Q: The target is a protein adenylyltransferase from Methanospirillum, possibly just one domain of it: MKKKEEVISVLKEKRSDLIQKYHITRIGIFGSVIHDLTGQGSDIDILVDFSDDASLLDHSGLKIYLEKIFGEPVDVVPERAIRAEIRNPILSNVVYI

The starting design is a 65-residue minibinder: MEEVEFFKEPFKELLKFLKFYAGDEEAVDEYEEALDEILNNADSEEAREKAFRRVNAAWKRIIRQ

How does it sit on the target?

A: Binder helices 1 and 3 form most of the interface. F7, F11, L14, F52 and W59 gather along the target helix running from L56 to I64, while the backbone of binder F20, Y21 and G23 hydrogen-bonds to target R83 and A81. These structures and all effects on binding are a prediction model's estimates, presumably reasonable but not measured.

Q: What happens with A22->W/G23->L?

A: In this binder loop, A22 grazes target A81 and R83, and G23 bonds backbone to backbone with target A81. Predicted affinity falls sharply. L23 rests against target A81 and R83 without that bond, and W22 only brushes the arginine. Glycine may allow a backbone shape that leucine resists, though the tryptophan could share the blame.

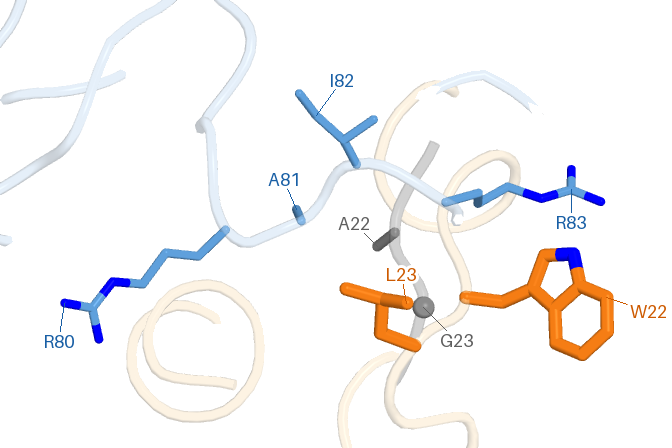
G23->L and A22->W beside target A81 and R83, with old side chains gray, new ones orange and target residues blue. In every panel, a dashed line is a polar contact in that particular model; the discussion ignores those that don't recur across predictions.

Q: And F20->Q/G23->L/W59->L?

A: Besides the backbone bonds of F20 and G23, this involves F20's contacts with target I34, L37, T38 and I86, and W59's with target F50, A54, S55, L56 and H59. The variant is far less likely to bind, by the model. It has no reliable placement on the target, so contacts cannot explain the result.

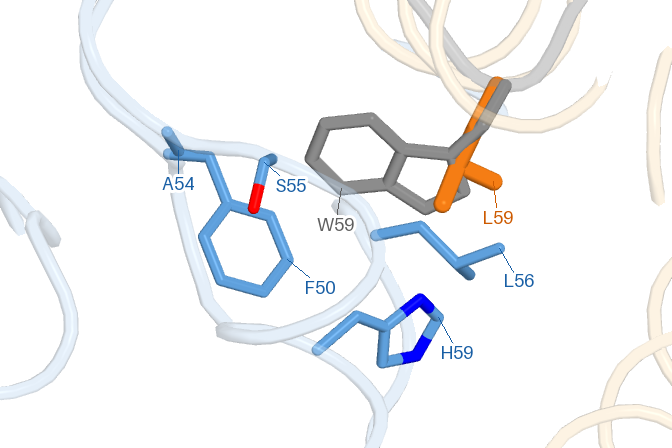
W59->L overlaid on the earlier design's pose, near target F50, L56 and H59.

Q: What about E13->D/K19->W/Y31->W?

A: E13 forms a salt bridge with target K63, K19 skims target R83, and Y31 leans on target L56. The combination is predicted to impair binding severely. D13 keeps the bridge, W31 keeps its partner and W19 finds no steady one. Binder F7 loses target L57 and I64, so perhaps the added bulk shifts helix 1.

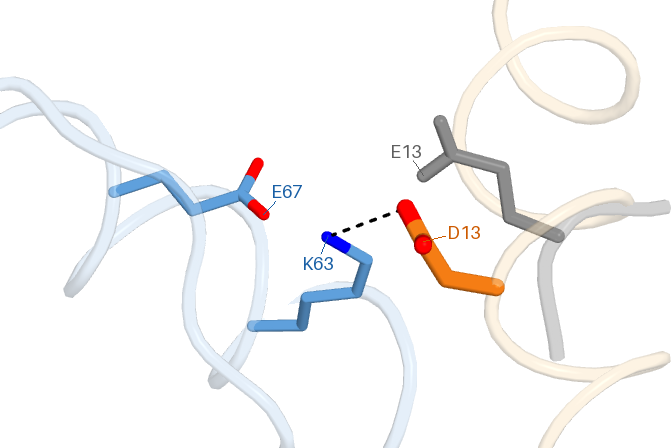
E13->D near target K63 and E67.

Q: How does I63->Q/Q65->M fare?

A: I63 touches target F50 and P78, and Q65 touches target A81. Predicted affinity hardly moves, leaving the starting design as the current lead. Q63 retains only target P78, M65 meets target D52, and binder I62 picks up target A81. This end of the binder seems able to trade contacts.

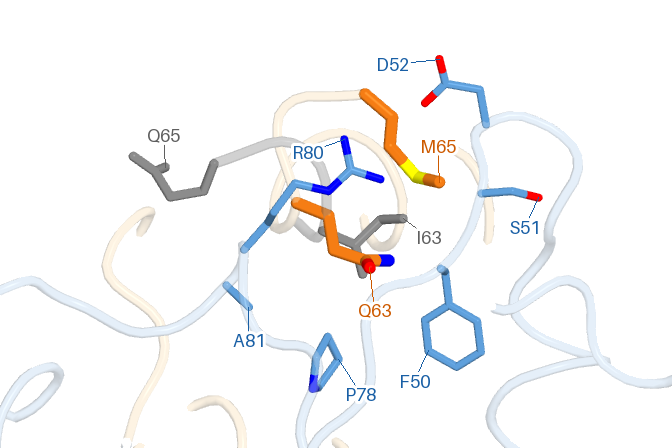
I63->Q and Q65->M among target F50, D52, P78 and A81.

Q: What does W59->F/K60->I do?

A: W59 hydrogen-bonds to target H59 within its broad patch, while K60 lightly touches target D52 and A54. Binding is about as likely as before, by the model. F59 loses the bond but still covers target F50, S55, L56 and H59, and I60 stays peripheral. That hydrogen bond appears dispensable when a ring fills the site.

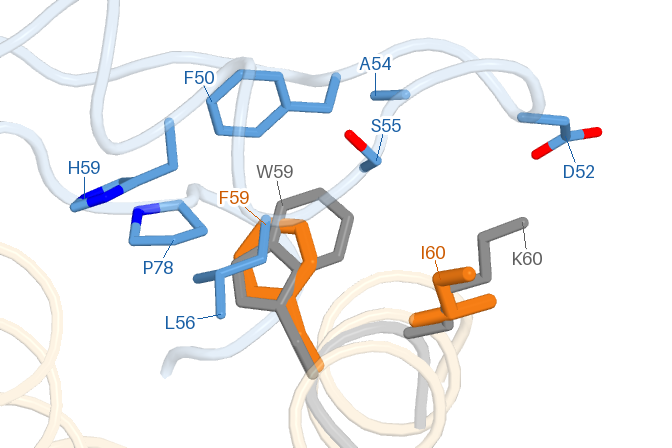
W59->F and K60->I with target F50, A54, L56 and H59.

Q: And K16->E/K60->Q?

A: K16 has no stable target partner, and K60 lies at the fringe of target D52 and A54. Predicted affinity holds level. E16 remains unengaged, and Q60 hydrogen-bonds to the backbone of target A54. An exposed bond may earn little because water competes for the same groups.

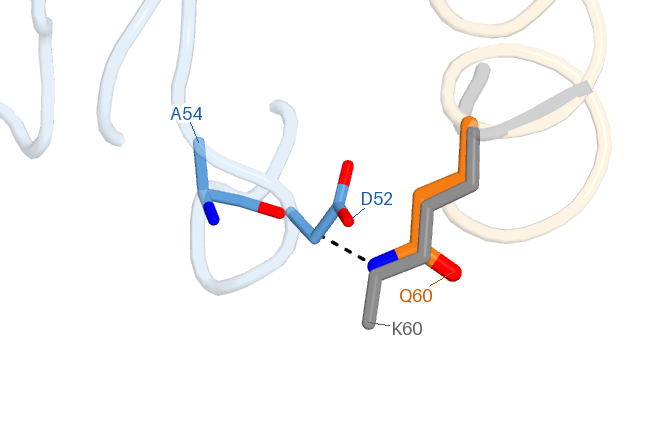
K60->Q beside target D52 and A54.

Q: What comes of L14->N/F20->T?

A: L14 lies against target H59 and S60, and F20 against target I34, L37, T38 and I86. The pair is predicted to leave binding much the same. N14 hydrogen-bonds to target S60, while T20 meets target T38 and Q40 and keeps the backbone bond to target R83. Polar contacts may offset the lost hydrophobic ones.

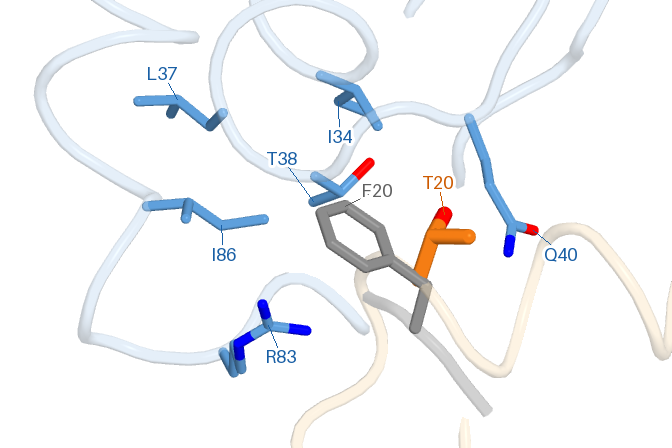
F20->T near target I34, T38, Q40 and R83.

Q: How about F11->M/V55->M/W59->Y?

A: All three original residues touch target L56, with F11 also reaching target L57 and S60. Predicted affinity falls steeply. M11 and M55 contact only target L56, and Y59 bonds to target H59 but gives up target F50 and A54. Thinner coverage around this helix is a plausible cause, though no replacement is isolated.

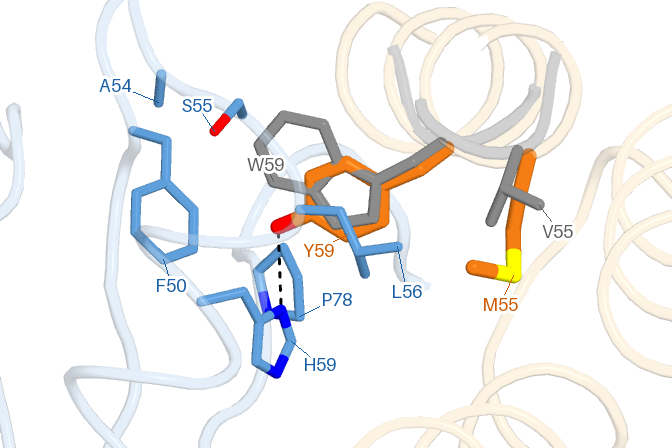
W59->Y and V55->M around target F50, L56 and H59.

Q: What happens with L14->I/F17->L?

A: L14 contacts target H59 and S60, and F17 contacts target D75. Predicted affinity rises greatly, and this variant becomes the current lead. I14 adds target L56, L17 adds target V77, and binder Y21 gains target F30 and I86 while losing P78. The reshaped side chains may together seat helix 1 better against hydrophobic surface.

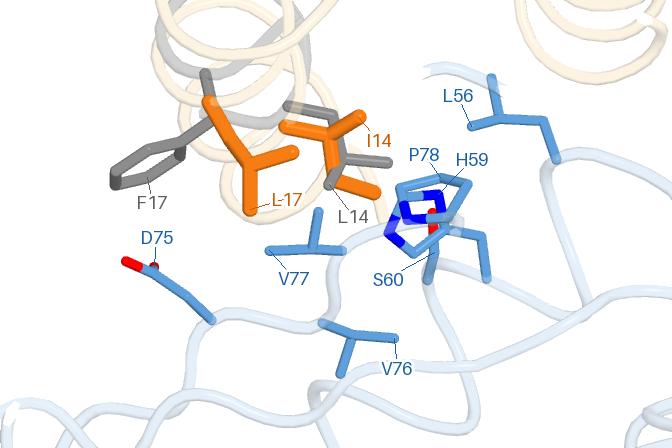
L14->I and F17->L facing target L56, H59, S60, D75 and V77.

Q: With I14 and L17 carried forward, what does P10->D/Y31->I do?

A: P10 now sits on target S60 and I64, and Y31 on target L56. This variant is much less likely to bind, by the model. D10 keeps target I64 but approaches the like charge of target E67, and I31 has no lasting target contact. Repulsion, lost packing or both could be responsible.

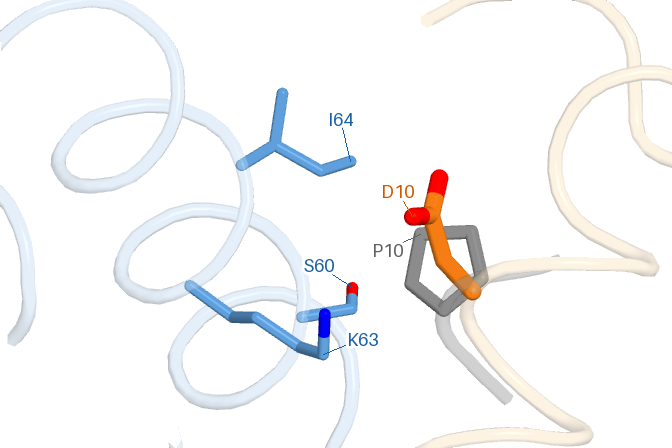
P10->D beside target S60, K63 and I64.

Q: And F20->L/Y21->I/W59->H?

A: In the current lead, F20 offers just its backbone bond to target R83, Y21 touches target F30, V77, I86 and I90, and W59 fills its patch by target F50 and H59. Predicted affinity is essentially unchanged. L20 reaches target Q40, and I21 moves onto target I34, A81, I82 and I86. Binder H59 covers less surface but hydrogen-bonds to target H59 and the backbone of target L56, so gains and losses may cancel.

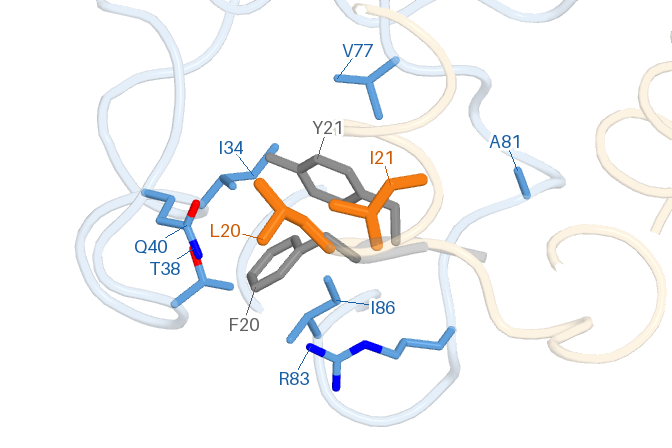
Y21->I and F20->L among target I34, Q40, V77, A81 and I86.

Q: What about Y21->S/G23->D?

A: Y21 occupies that hydrophobic cluster and bonds to the backbone of target R83, as G23 does to target A81. The model finds binding about equally likely. S21 abandons the cluster, but both backbone bonds survive and D23 rests against target R83. Backbone pairing may matter more here than the ring, unless the aspartate is compensating.

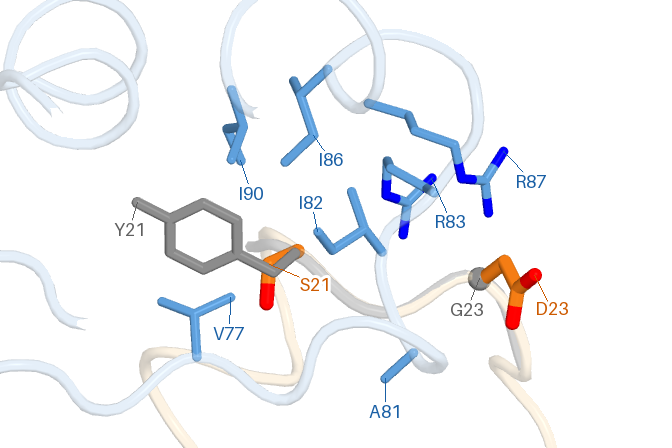
Y21->S and G23->D near target V77, A81, R83 and I86.

Q: How does P10->A/F20->L/I63->V fare?

A: P10 touches target S60 and I64, F20 bonds through its backbone to target R83, and I63 touches target P78. The set is predicted to improve binding, and all three replacements pass into the current lead. A10 and V63 keep the same partners, while L20 adds target I34 and Q40. That packing may help, as may alanine's better fit in a helix than proline's. F20->L also appeared in a neutral variant, so it cannot simply take the credit.

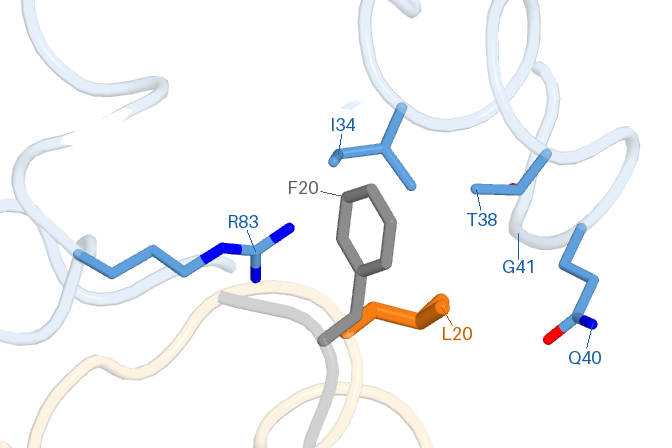
F20->L with target I34, Q40 and R83.

Q: From there, what does F11->I/Y21->G/R64->Y do?

A: F11 covers target L56, L57 and S60, Y21 meets target F30, I34, V77 and I90, and R64 bonds to the backbone of target D52. Predicted affinity falls a long way. Y64 finds target S51 and R80, but I11 has no consistent contact, and G21 loses both the cluster and the backbone bond to target R83. Helix 1 is probably loosened at both sites.

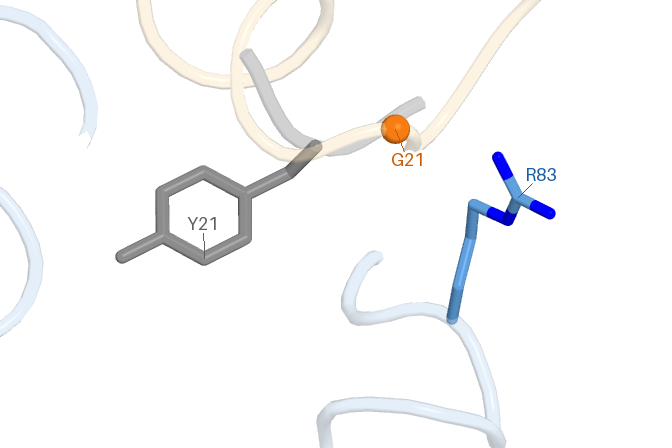
Y21->G near target R83, with the old binder overlaid on the new pose.

Q: And V55->T/W59->H/R64->N?

A: V55 touches target L56, W59 spans its usual patch from target F50 to H59, and R64 holds target D52. No real change in binding is predicted. T55, similar in shape to valine, keeps its contact, binder H59 retains target L56 and H59, and N64 hydrogen-bonds to target R80. This face of helix 3 seems to accept some polarity.

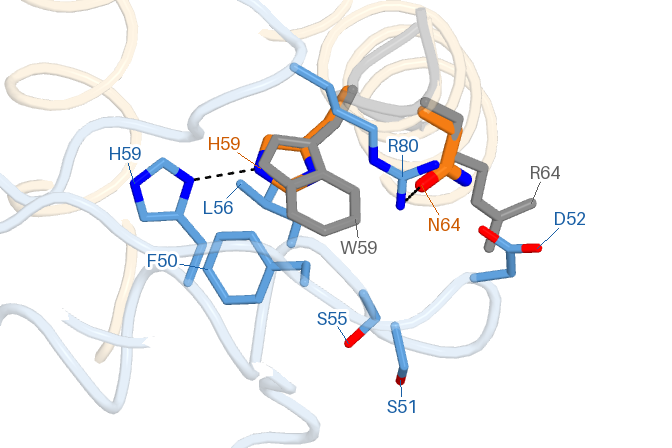
W59->H and R64->N among target F50, D52, L56, H59 and R80.

Q: What comes of F11->L/I14->V/L17->F?

A: F11 lies on target L56, L57 and S60, I14 on target L56, H59 and S60, and L17 along target D75 to V77. By the model, binding becomes far less likely. L11 keeps only target L56, V14 loses target S60, and F17 reaches only target D75. Binder F7 and A10 shed contacts too, suggesting a poorer fit along helix 1.

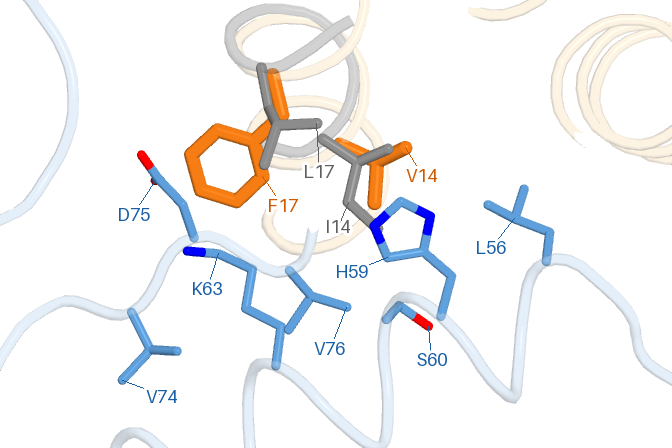
L17->F and I14->V facing target L56, H59, S60, D75 and V76.

Q: How about F11->M/Y31->P/R64->E?

A: F11 and Y31 share target L56, with F11 extending to target L57 and S60, and R64 bonds to target D52. The variant is predicted to impair binding heavily. M11 retains just target L56, P31 loses steady contact, and E64 puts negative charge near target D52. Lost packing, repulsion and a proline disturbing helix 2 could each contribute.

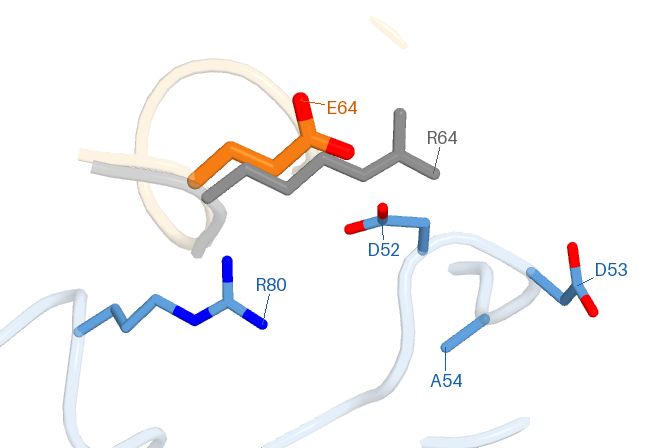
R64->E near target D52 and R80.

Q: Which design comes out best overall?

A: The one carrying P10->A/L14->I/F17->L/F20->L/I63->V, whose predicted affinity is far above the starting design's: MEEVEFFKEAFKEILKLLKLYAGDEEAVDEYEEALDEILNNADSEEAREKAFRRVNAAWKRIVRQ

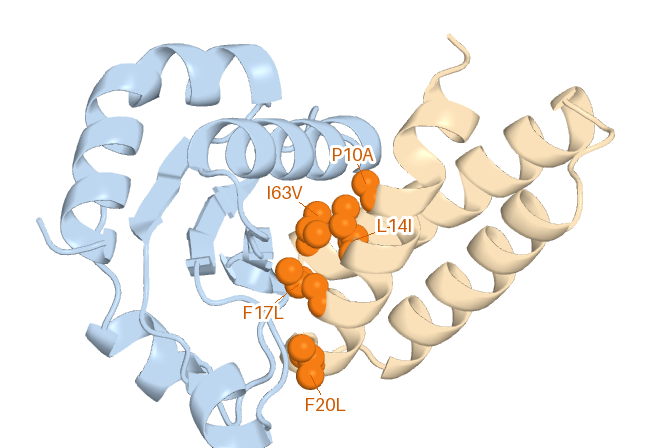
The whole final complex, with the target pale blue, the binder pale orange and side chains that differ from the start as orange spheres.

Q: What does this target want from a binder?

A: The predictions favor a close hydrophobic fit around target L56, L57, S60 and I64, supplied by binder F7, A10, F11 and I14 with support from Y31 and F52. They favor isoleucine at binder position 14 paired with leucine at 17, which reaches the target strand at V77, and A10, L20 and V63 as a group. They also favor keeping the backbone bonds from binder positions 20, 21 and 23 to target R83 and A81, although side chains there can vary. At binder position 59, tryptophan, phenylalanine and histidine all appear acceptable, while leucine and tyrosine occur only in variants predicted to bind much worse.

The changes to avoid are replacing binder F11 or Y31, putting leucine at 23, and placing acidic side chains at 10 or 64, near target E67 and D52. Every variant with one of these loses much predicted affinity, though each carries other replacements too, so the individual blame remains an inference.